Side-chain requirements of a minibinder for an AraC-type DNA-binding protein

A surface that mixes aromatic rings and methionines with amides and charged groups poses a double problem: a binder has to cover the nonpolar atoms while giving the polar ones partners to replace the water they lose. The site examined here, on an AraC-type DNA-binding protein from Gammaproteobacteria, was such a surface, formed mainly by helical residues and neighbouring loops. All structures and binding outcomes described here were computed, not measured.

Target sequence: MDDDLRAPERLTTTPYSPETANHHTQQVMMRYYEAWWQRDLDGLLALYSPTVEYNDFFQGCRIAPDALRDYLSACLSTTAEDTLHYTDRLRVDGDTATLQYQTPLSGSDSQAMICCCEVVTVCDGMITRVNEYASLLSQPQEKGSPSELDHRAASQRLGLSARQLSIMADDIQHYFTQQHPHLNADLNLVQVATATGYTRNQISFFLNHVMGCSFYQYLNRLRLRHVLTQWNDGKYSSKRIDDDAKAAGFHSLSTFYRCFREETGLSPKSYLQQKIAKKAD

Starting minibinder, 92 residues: SDDEEADDLRQYLRFIARILINIFKDQGELKASRAREIDRAVDRSPDADPDELRDLLEDLIAEIEAAAEPLPEEARRRILRRIRQFARLFFG

Predicted complex (target, then binder):
Amino acid sequence: MDDDLRAPERLTTTPYSPETANHHTQQVMMRYYEAWWQRDLDGLLALYSPTVEYNDFFQGCRIAPDALRDYLSACLSTTAEDTLHYTDRLRVDGDTATLQYQTPLSGSDSQAMICCCEVVTVCDGMITRVNEYASLLSQPQEKGSPSELDHRAASQRLGLSARQLSIMADDIQHYFTQQHPHLNADLNLVQVATATGYTRNQISFFLNHVMGCSFYQYLNRLRLRHVLTQWNDGKYSSKRIDDDAKAAGFHSLSTFYRCFREETGLSPKSYLQQKIAKKAD
Amino acid sequence: SDDEEADDLRQYLRFIARILINIFKDQGELKASRAREIDRAVDRSPDADPDELRDLLEDLIAEIEAAAEPLPEEARRRILRRIRQFARLFFG
């Protein structure tokens, strides 16, 4: 056999300093962080190469450069505080940087979070590639709640990035805390979708995969918390228990009494008797 | 290098100055000109060595703490957490 064939060697070498390459990458990533924090869409877009490769592995799709503006715009919130918790410092090796972070999802009482890793490649002071990896981590709260494997499958059909899912969680919580739609006993999922601008599939994802509950279980929790907050604020009468339940949106008093006992361990009457006894002392 | 460290510190100073600008805007005071003067002073420190830049950072952080004092406690904590997050993320 002929052993004279070799791969060509480089004819020249380019001077390379690992510290200088690391520094240039870090400088881009500092501007990247600041643009996200400032919610500066134009500043953020200016950091991307016109030919950037943007992979959203949470959704399982690639974002075309001409779609990136609309995509990133939907990832920015004008009303929410940044709740990202970085779980490591920036890691840089040459032209590549890694950010690791997580964020709790609003309304889950910190039992659901998105865990993210972004791998960013920089060339000539611009971002040329983004690989966004994310997973939803949650603990089931109800029998029949999705497993971790079911989370991954459903997120790929969701039509939202990981950041957009966090924004949706905030928007749904804001809707319920500002407008109290759950006090309407006839509230249904179609009305929530119409009011929030999310699809029924997206809201069902939030409820099933983030909250771990059905739509009506979710409403009953909110209705019950409404009653409990009202009574803890001193706005109660043992003669108005049923009226307070109906005003909170419970159609069925039997549902109210069951939910109340499940949550507090007491009947409503016993709960109020404890409140009255503490006040008299 | 000193030049690279100074570049990183200048970018941190710029981030800190932007926080001050936001605080003054949120307070509804006509302090935009002062906030812009701070931002320009940060941009005009290209010749400062790292020790001078650290001194400027300490001064600006102290000014942020003072400017944030009248804010609700949660808003104040969020501002300070953001400053520390940047430092931890990029400076270790």
């Amino acid at each position: 056999m002929d052993d004279d064939l070799r791969a060509p060697e480089r004819l020249t070498t380019t001077p390379y300093s690992p510290e200088t390459a690391n520094h240039h990458t870090q400088q881009v990533m500092m501007r990247y962080y600041e643009a996200w924090w400032q919610r500066d869409l134009d500043g953020l877009l200016a950091l991307y190469s016109p030919t950037v490769e943007y992979n959203d592995f949470f959704q399982g799709c690639r974002i075309a450069p001409d779609a990136l503006r609309d995509y990133l715009s939907a990832c920015l919130s004008t009303t929410a505080e940044d709740t990202l918790h970085y779980t490591d410092r920036l890691r840089v090796d040459g032209d590549t940087a890694t950010l690791q972070y997580q964020t709790p999802l609003s309304g889950s009482d910190s039992q659901a979070m998105i865990c993210c890793c972004e791998v960013v490649t920089v060339c000539d002071g611009m971002i040329t590639r983004v690989n966004e990896y994310a997973s939803l981590l949650s603990q089931p709260q109800e029998k029949g709640s999705p497993s971790e494997l079911d989370h991954r499958a459903a997120s790929q059909r969701l039509g939202l990035s990981a950041r957009q899912l966090s924004i949706m969680a905030d928007d749904i919580q804001h809707y319920f805390t500002q407008q109290h739609p759950h006090l309407n006993a006839d509230l249904n999922l179609v009305q929530v979708a119409t009011a929030t601008g999310y699809t029924r599939n997206q809201i069902s994802f939030f409820l099933n995969h983030v909250m771990g509950c059905s739509f009506y279980q979710y409403l009953n929790r909110l209705r019950l918390r409404h009653v409990l907050t009202q009574w803890n604020d001193g706005k109660y009468s043992s003669k108005r228990i049923d009226d307070d339940a109906k005003a909170a949106g419970f159609h069925s008093l039997s549902t109210f009494y069951r939910c109340f006992r499940e949550e507090t361990g007491l009947s409503p009457k016993s709960y109020l008797q404890q409140k009255i006894a503490k006040k008299a002392d | 290098s000193d030049d690279e460290e100074a570049d990183d510190l200048r970018q941190y100073l710029r981030f800190i100055a932007r926080i001050l600008i936001n605080i003054f805007k949120d307070q509804g005071e006509l302090k935009a000109s002062r906030a812009r003067e701070i931002d320009r002073a940060v941009d005009r420190s290209p010749d400062a060595d790292p020790d001078e830049l650290r001194d400027l950072l300490e001064d600006l952080i102290a000014e942020i703490e003072a400017a944030a004092e009248p804010l609700p406690e949660e808003a104040r904590r969020r501002i300070l957490r953001r400053i520390r997050q940047f430092a931890r993320l990029f400076f270790g």

The starting model met the target through binder helices 1 and 4. Each round mutated the best design so far, called the parent, and was compared with it. Residues belong to the binder unless identified as the target's.

1. With R78->T/F86->L/L89->K/F90->L, predicted affinity fell sharply. In the parent's helix 4, F86 and F90 covered target M30 and Y33, L89 lay among target Y33, Y86, R89, L90 and L99, and R78 rested against target E81. The variant could not be placed reliably. Removing aromatic surface and putting a charge in a largely nonpolar recess were both plausible causes.

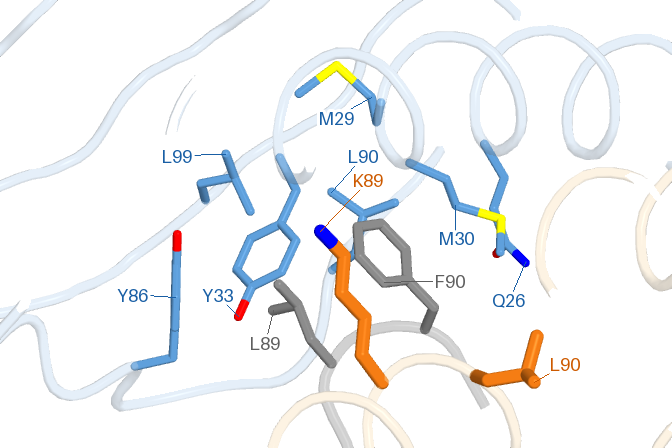
L89->K/F90->L laid onto the parent's pose near target M30, Y33, Y86 and L90, with old side chains gray, new ones orange and target residues blue. Throughout, dashed lines are the polar contacts of just the one model drawn; the text goes by what most predictions agree on, which may be fewer bonds.

2. R18->L/I19->Y, in helix 1, made predicted binding much weaker. R18 had only grazed target E34 and Q38, while I19 had packed against target W37. No dependable complex emerged, leaving it unclear whether the lost charge or the added bulk mattered more.

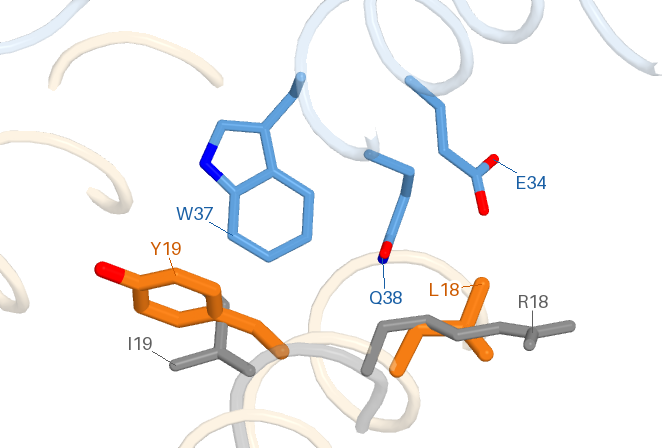
R18->L/I19->Y beside target E34, W37 and Q38.

3. The single mutation Q85->E increased predicted affinity and gave a new parent. This helix 4 residue kept its hydrogen bond to target Y33 and its packing against target Y33 and Y86, but gave up a hydrogen bond to the backbone of target L84. L89 also lost its packing against target L90 and L99. A carboxylate may accept the tyrosine's hydrogen bond more favorably than an amide does, although the contacts alone did not explain the gain.

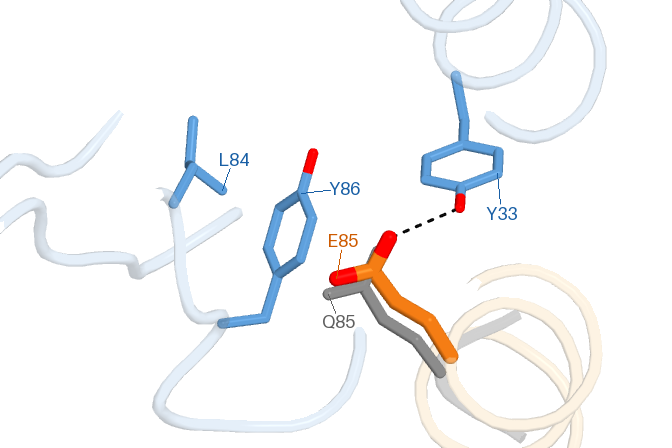
Q85->E with target Y33, L84 and Y86.

4. Predicted affinity rose with D7->E/K31->S, and both mutations were carried forward. In helix 1, D7 had simply rested against target H23; E7 also hydrogen-bonded to it and reached target Q27. Loop position 31 made no lasting target contact in either form. The extra methylene of glutamate was therefore the likelier explanation, though it was not tested alone.

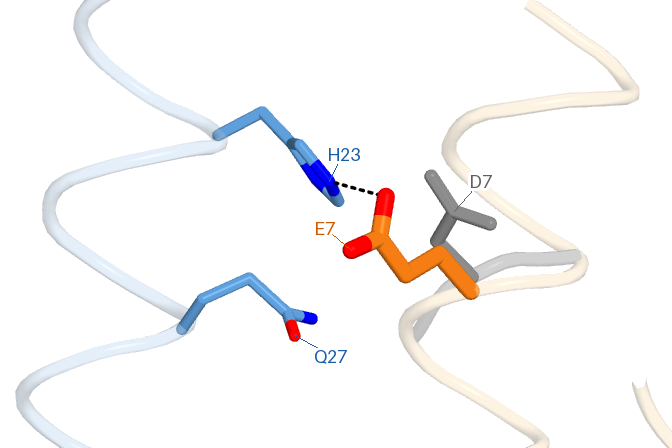
D7->E with target H23 and Q27.

5. N22->R/Q27->A lowered predicted affinity, so the parent was retained. Both positions lay in helix 1. N22 had brushed target W37, and R22 made only glancing contact with target W37 and Q38. Binder position 27 had no steady contact before or after. The interface offered no clear reason for the decrease.

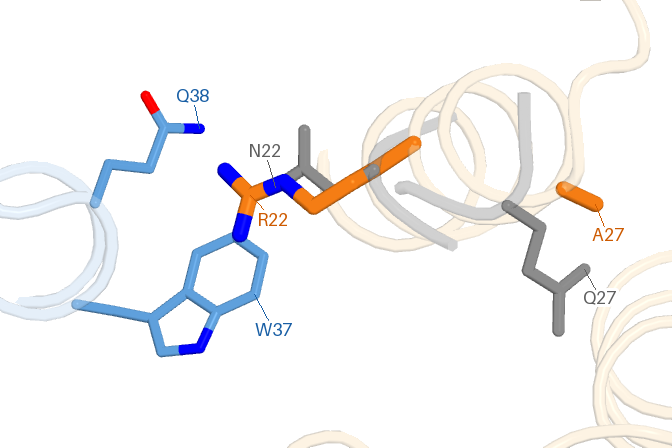
Binder mutations N22->R/Q27->A, shown with target W37 and Q38.

6. For E7->Q/N22->K/R88->L/F90->W, predicted affinity was far lower. W90 covered the same target residues as F90 but lacked its backbone hydrogen bond to target Q26, and neighbouring F91 left target M30, suggesting that the larger ring displaced the end of helix 4. L88 could not replace the hydrogen bond from R88 to the backbone of target Y86. Q7 still bonded to target H23 but lost its packing, and K22 had no stable partner.

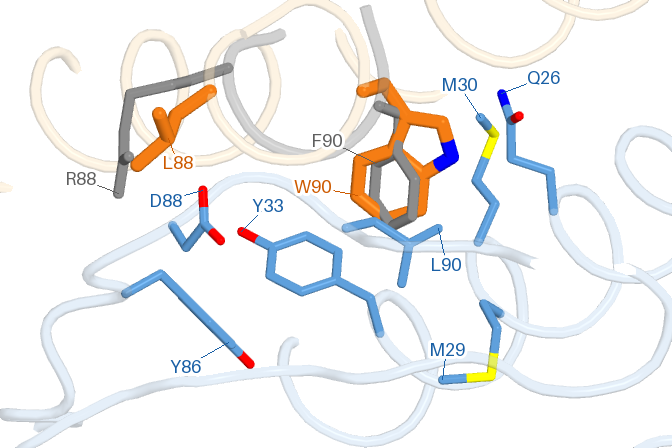
F90->W/R88->L with target Q26, M29, M30, Y33, Y86 and L90.

7. Q11->R/R18->Y/I19->Y/R82->K produced a large decrease in predicted affinity. R11 gained a salt bridge to target E34, but lost the hydrogen bond to the backbone of target Q27 and brought positive charge close to target R31. Y18 abandoned the salt bridge that R18 made with target E34 in this parent. Y19 still met target W37, and K82 still paired with target D82. Elsewhere, E4, F15 and F91 lost contacts with target T20, E34 and M30, respectively, so several penalties may have accumulated.

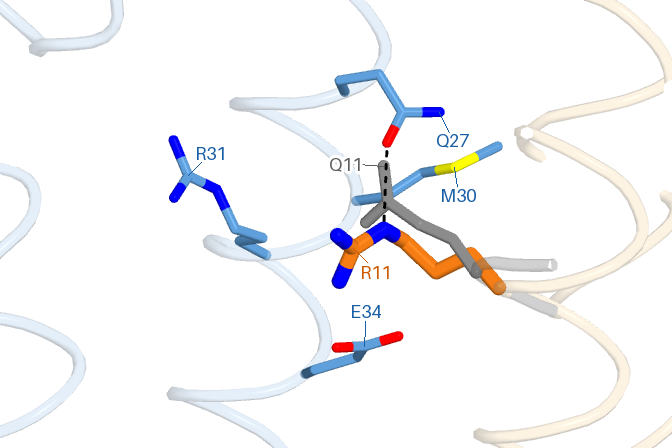
Q11->R among target Q27, M30, R31 and E34.

8. Predicted binding was much weaker after E85->Q/L89->E, and no reliable pose was obtained. The first mutation reversed round 3, but glutamine there had been compatible with a defined complex in the starting design. Suspicion therefore fell mainly on E89, which put a carboxylate, costly to strip of water, where leucine had packed against target Y33, Y86 and R89.

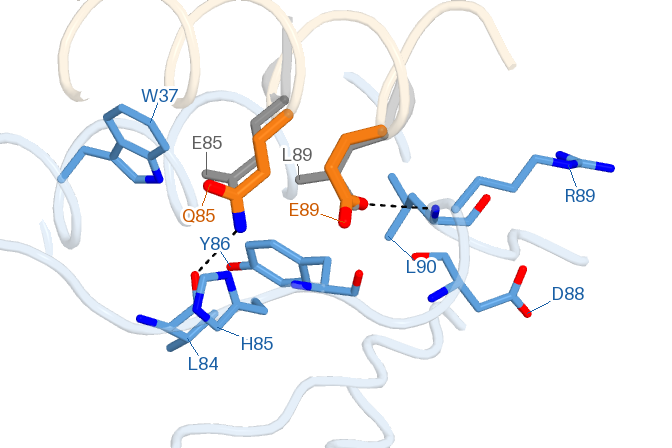
L89->E/E85->Q with target L84, Y86, D88, R89 and L90.

9. R82->H alone decreased predicted affinity. From helix 4, arginine had both lain against target W37 and formed a salt bridge with target D82. Histidine preserved the tryptophan contact and added a hydrogen bond to target Y33, but the salt bridge disappeared. The shorter, mostly neutral side chain apparently could not make up for that ion pair.

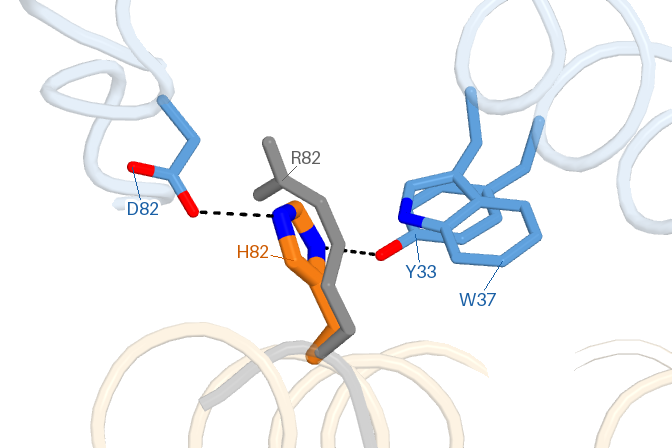
R82->H with target Y33, W37 and D82.

10. When E4->Y/F15->Y/F86->L/L89->R was introduced, predicted affinity fell steeply. E4 had hydrogen-bonded to target T20, albeit near the like charge of target E19, and F15 had spanned target Y33, E34 and W37. The variant's position was too uncertain to assign new contacts. As in round 1, it combined a smaller residue at 86 with a charge at 89, which may have disrupted packing around target Y33.

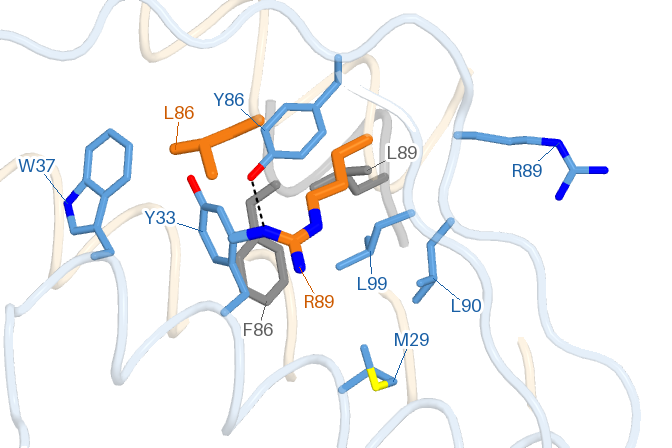
L89->R/F86->L with target M29, Y33, Y86, R89 and L90.

11. D8->E/R18->N/N22->F/F86->L gave far lower predicted affinity and no trustworthy placement. In the parent, D8 had hydrogen-bonded to target H23, Q26 and Q27, an arrangement that a longer acid might not fit. The variant also removed the charge paired with target E34 and the ring covering target M30 and Y33, while adding bulk near target W37. No single mutation could be blamed.

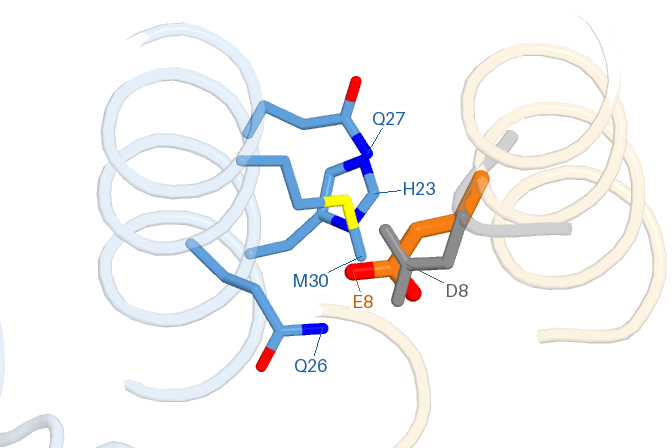
D8->E laid onto the parent's pose, with target H23, Q26, Q27 and M30.

12. R18->I/L89->A/F90->Y/G92->P greatly weakened predicted binding, and the complex could not be modelled with confidence. Isoleucine could not form the salt bridge to target E34, and alanine offered little of leucine's nonpolar surface. Tyrosine added a hydroxyl where F90 had met target M29, M30 and L90, while proline constrained a terminus that had only skimmed target R89. Any of these could have contributed.

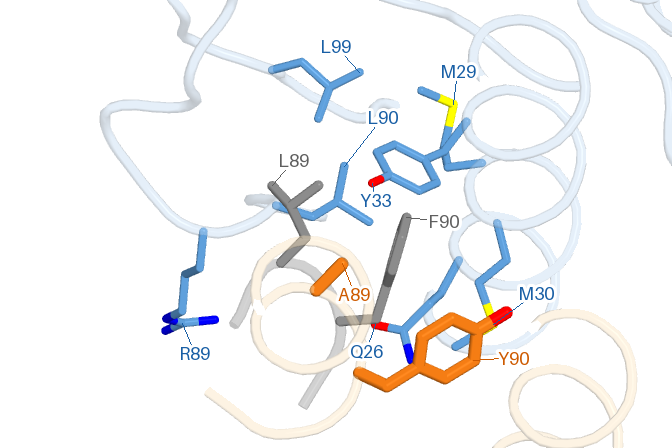
L89->A/F90->Y laid onto the parent's pose, with target M29, M30, Y33, R89 and L90.

13. E74->N left predicted affinity essentially unchanged and was not adopted. Neither side chain at this helix 4 position engaged the target persistently, consistent with its charge mattering little to the interface.

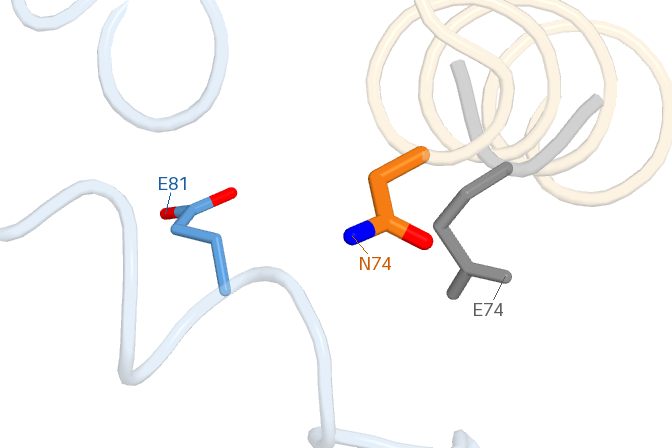
E74->N shown with target E81.

14. With Q11->F/R18->K/N22->R/I23->A, predicted affinity was higher, and this helix 1 variant became the parent. F11 gave up hydrogen bonds to target Q27 but extended its packing from target M30 to R31 and E34. K18 kept the salt bridge to target E34 and also met target W37. R22 packed against that tryptophan and hydrogen-bonded to its backbone, despite the nearby charge of target R39. A23, like I23, made no steady contact. Elsewhere, R82 gained packing and a hydrogen bond with target Y33, and E7 lost its packing but replaced D8 in bonding to target Q27. Broader coverage of the target helix plausibly helped, although R22 had also appeared in the unsuccessful round 5 and no mutation was isolated.

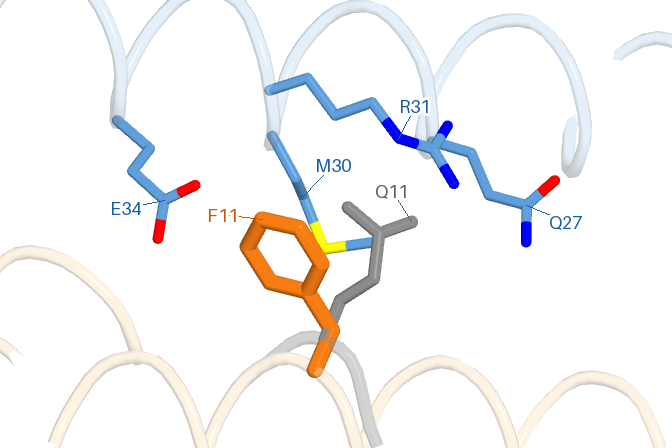
Q11->F among target Q27, M30, R31 and E34.

15. Predicted affinity decreased with F11->Q/R82->K, and the parent stood. Q11 touched only target M30. K82 stayed against target W37 but lost target Y33 and, unlike in round 7, the salt bridge to target D82. Contacts around E7 and D8 rearranged, and R14 gained a salt bridge to target E34, apparently too little to offset the losses.

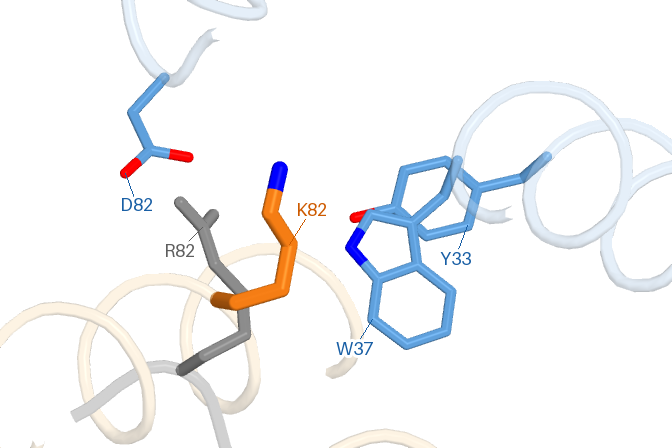
R82->K with target Y33, W37 and D82, the parent laid onto the new pose.

The best design overall came from round 14 and carried D7->E/Q11->F/R18->K/N22->R/I23->A/K31->S/Q85->E. Its predicted binding was far stronger than that of the starting design, and its interface was modelled with confidence.

Final sequence: SDDEEAEDLRFYLRFIAKILIRAFKDQGELSASRAREIDRAVDRSPDADPDELRDLLEDLIAEIEAAAEPLPEEARRRILRRIREFARLFFG

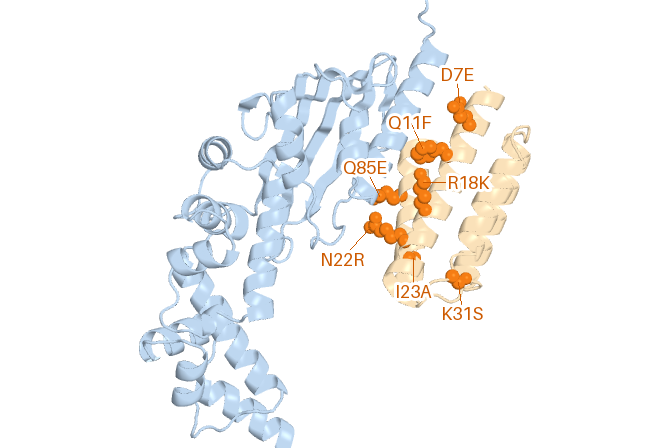
The final complex, with the target pale blue, the binder pale orange and side chains that differ from the start as orange spheres.

Taken together, the predictions favored a nonpolar core over target M30, Y33, W37 and Y86, supplied by binder F11, F15 and I19 in helix 1 and F86, L89 and F90 in helix 4. The backbones of L89 and F90 added hydrogen bonds to target L90 and Q26. Around this core they favored polar side chains of suitable reach: E7 and D8 toward target H23, Q26 and Q27, a positive residue at 18 for target E34, and, in the final combination, R22 against target W37. Single mutations gave the clearest support to glutamate at 85, beside target Y33, and arginine at 82, paired with target D82.

The predictions disfavored a charge or alanine at 89, leucine at 86, tyrosine at 19, uncharged residues at 18, arginine at 11 beside target R31, and every tested replacement of F90. Each of these occurred only alongside other mutations, so they stood as warnings whose individual costs remained unknown.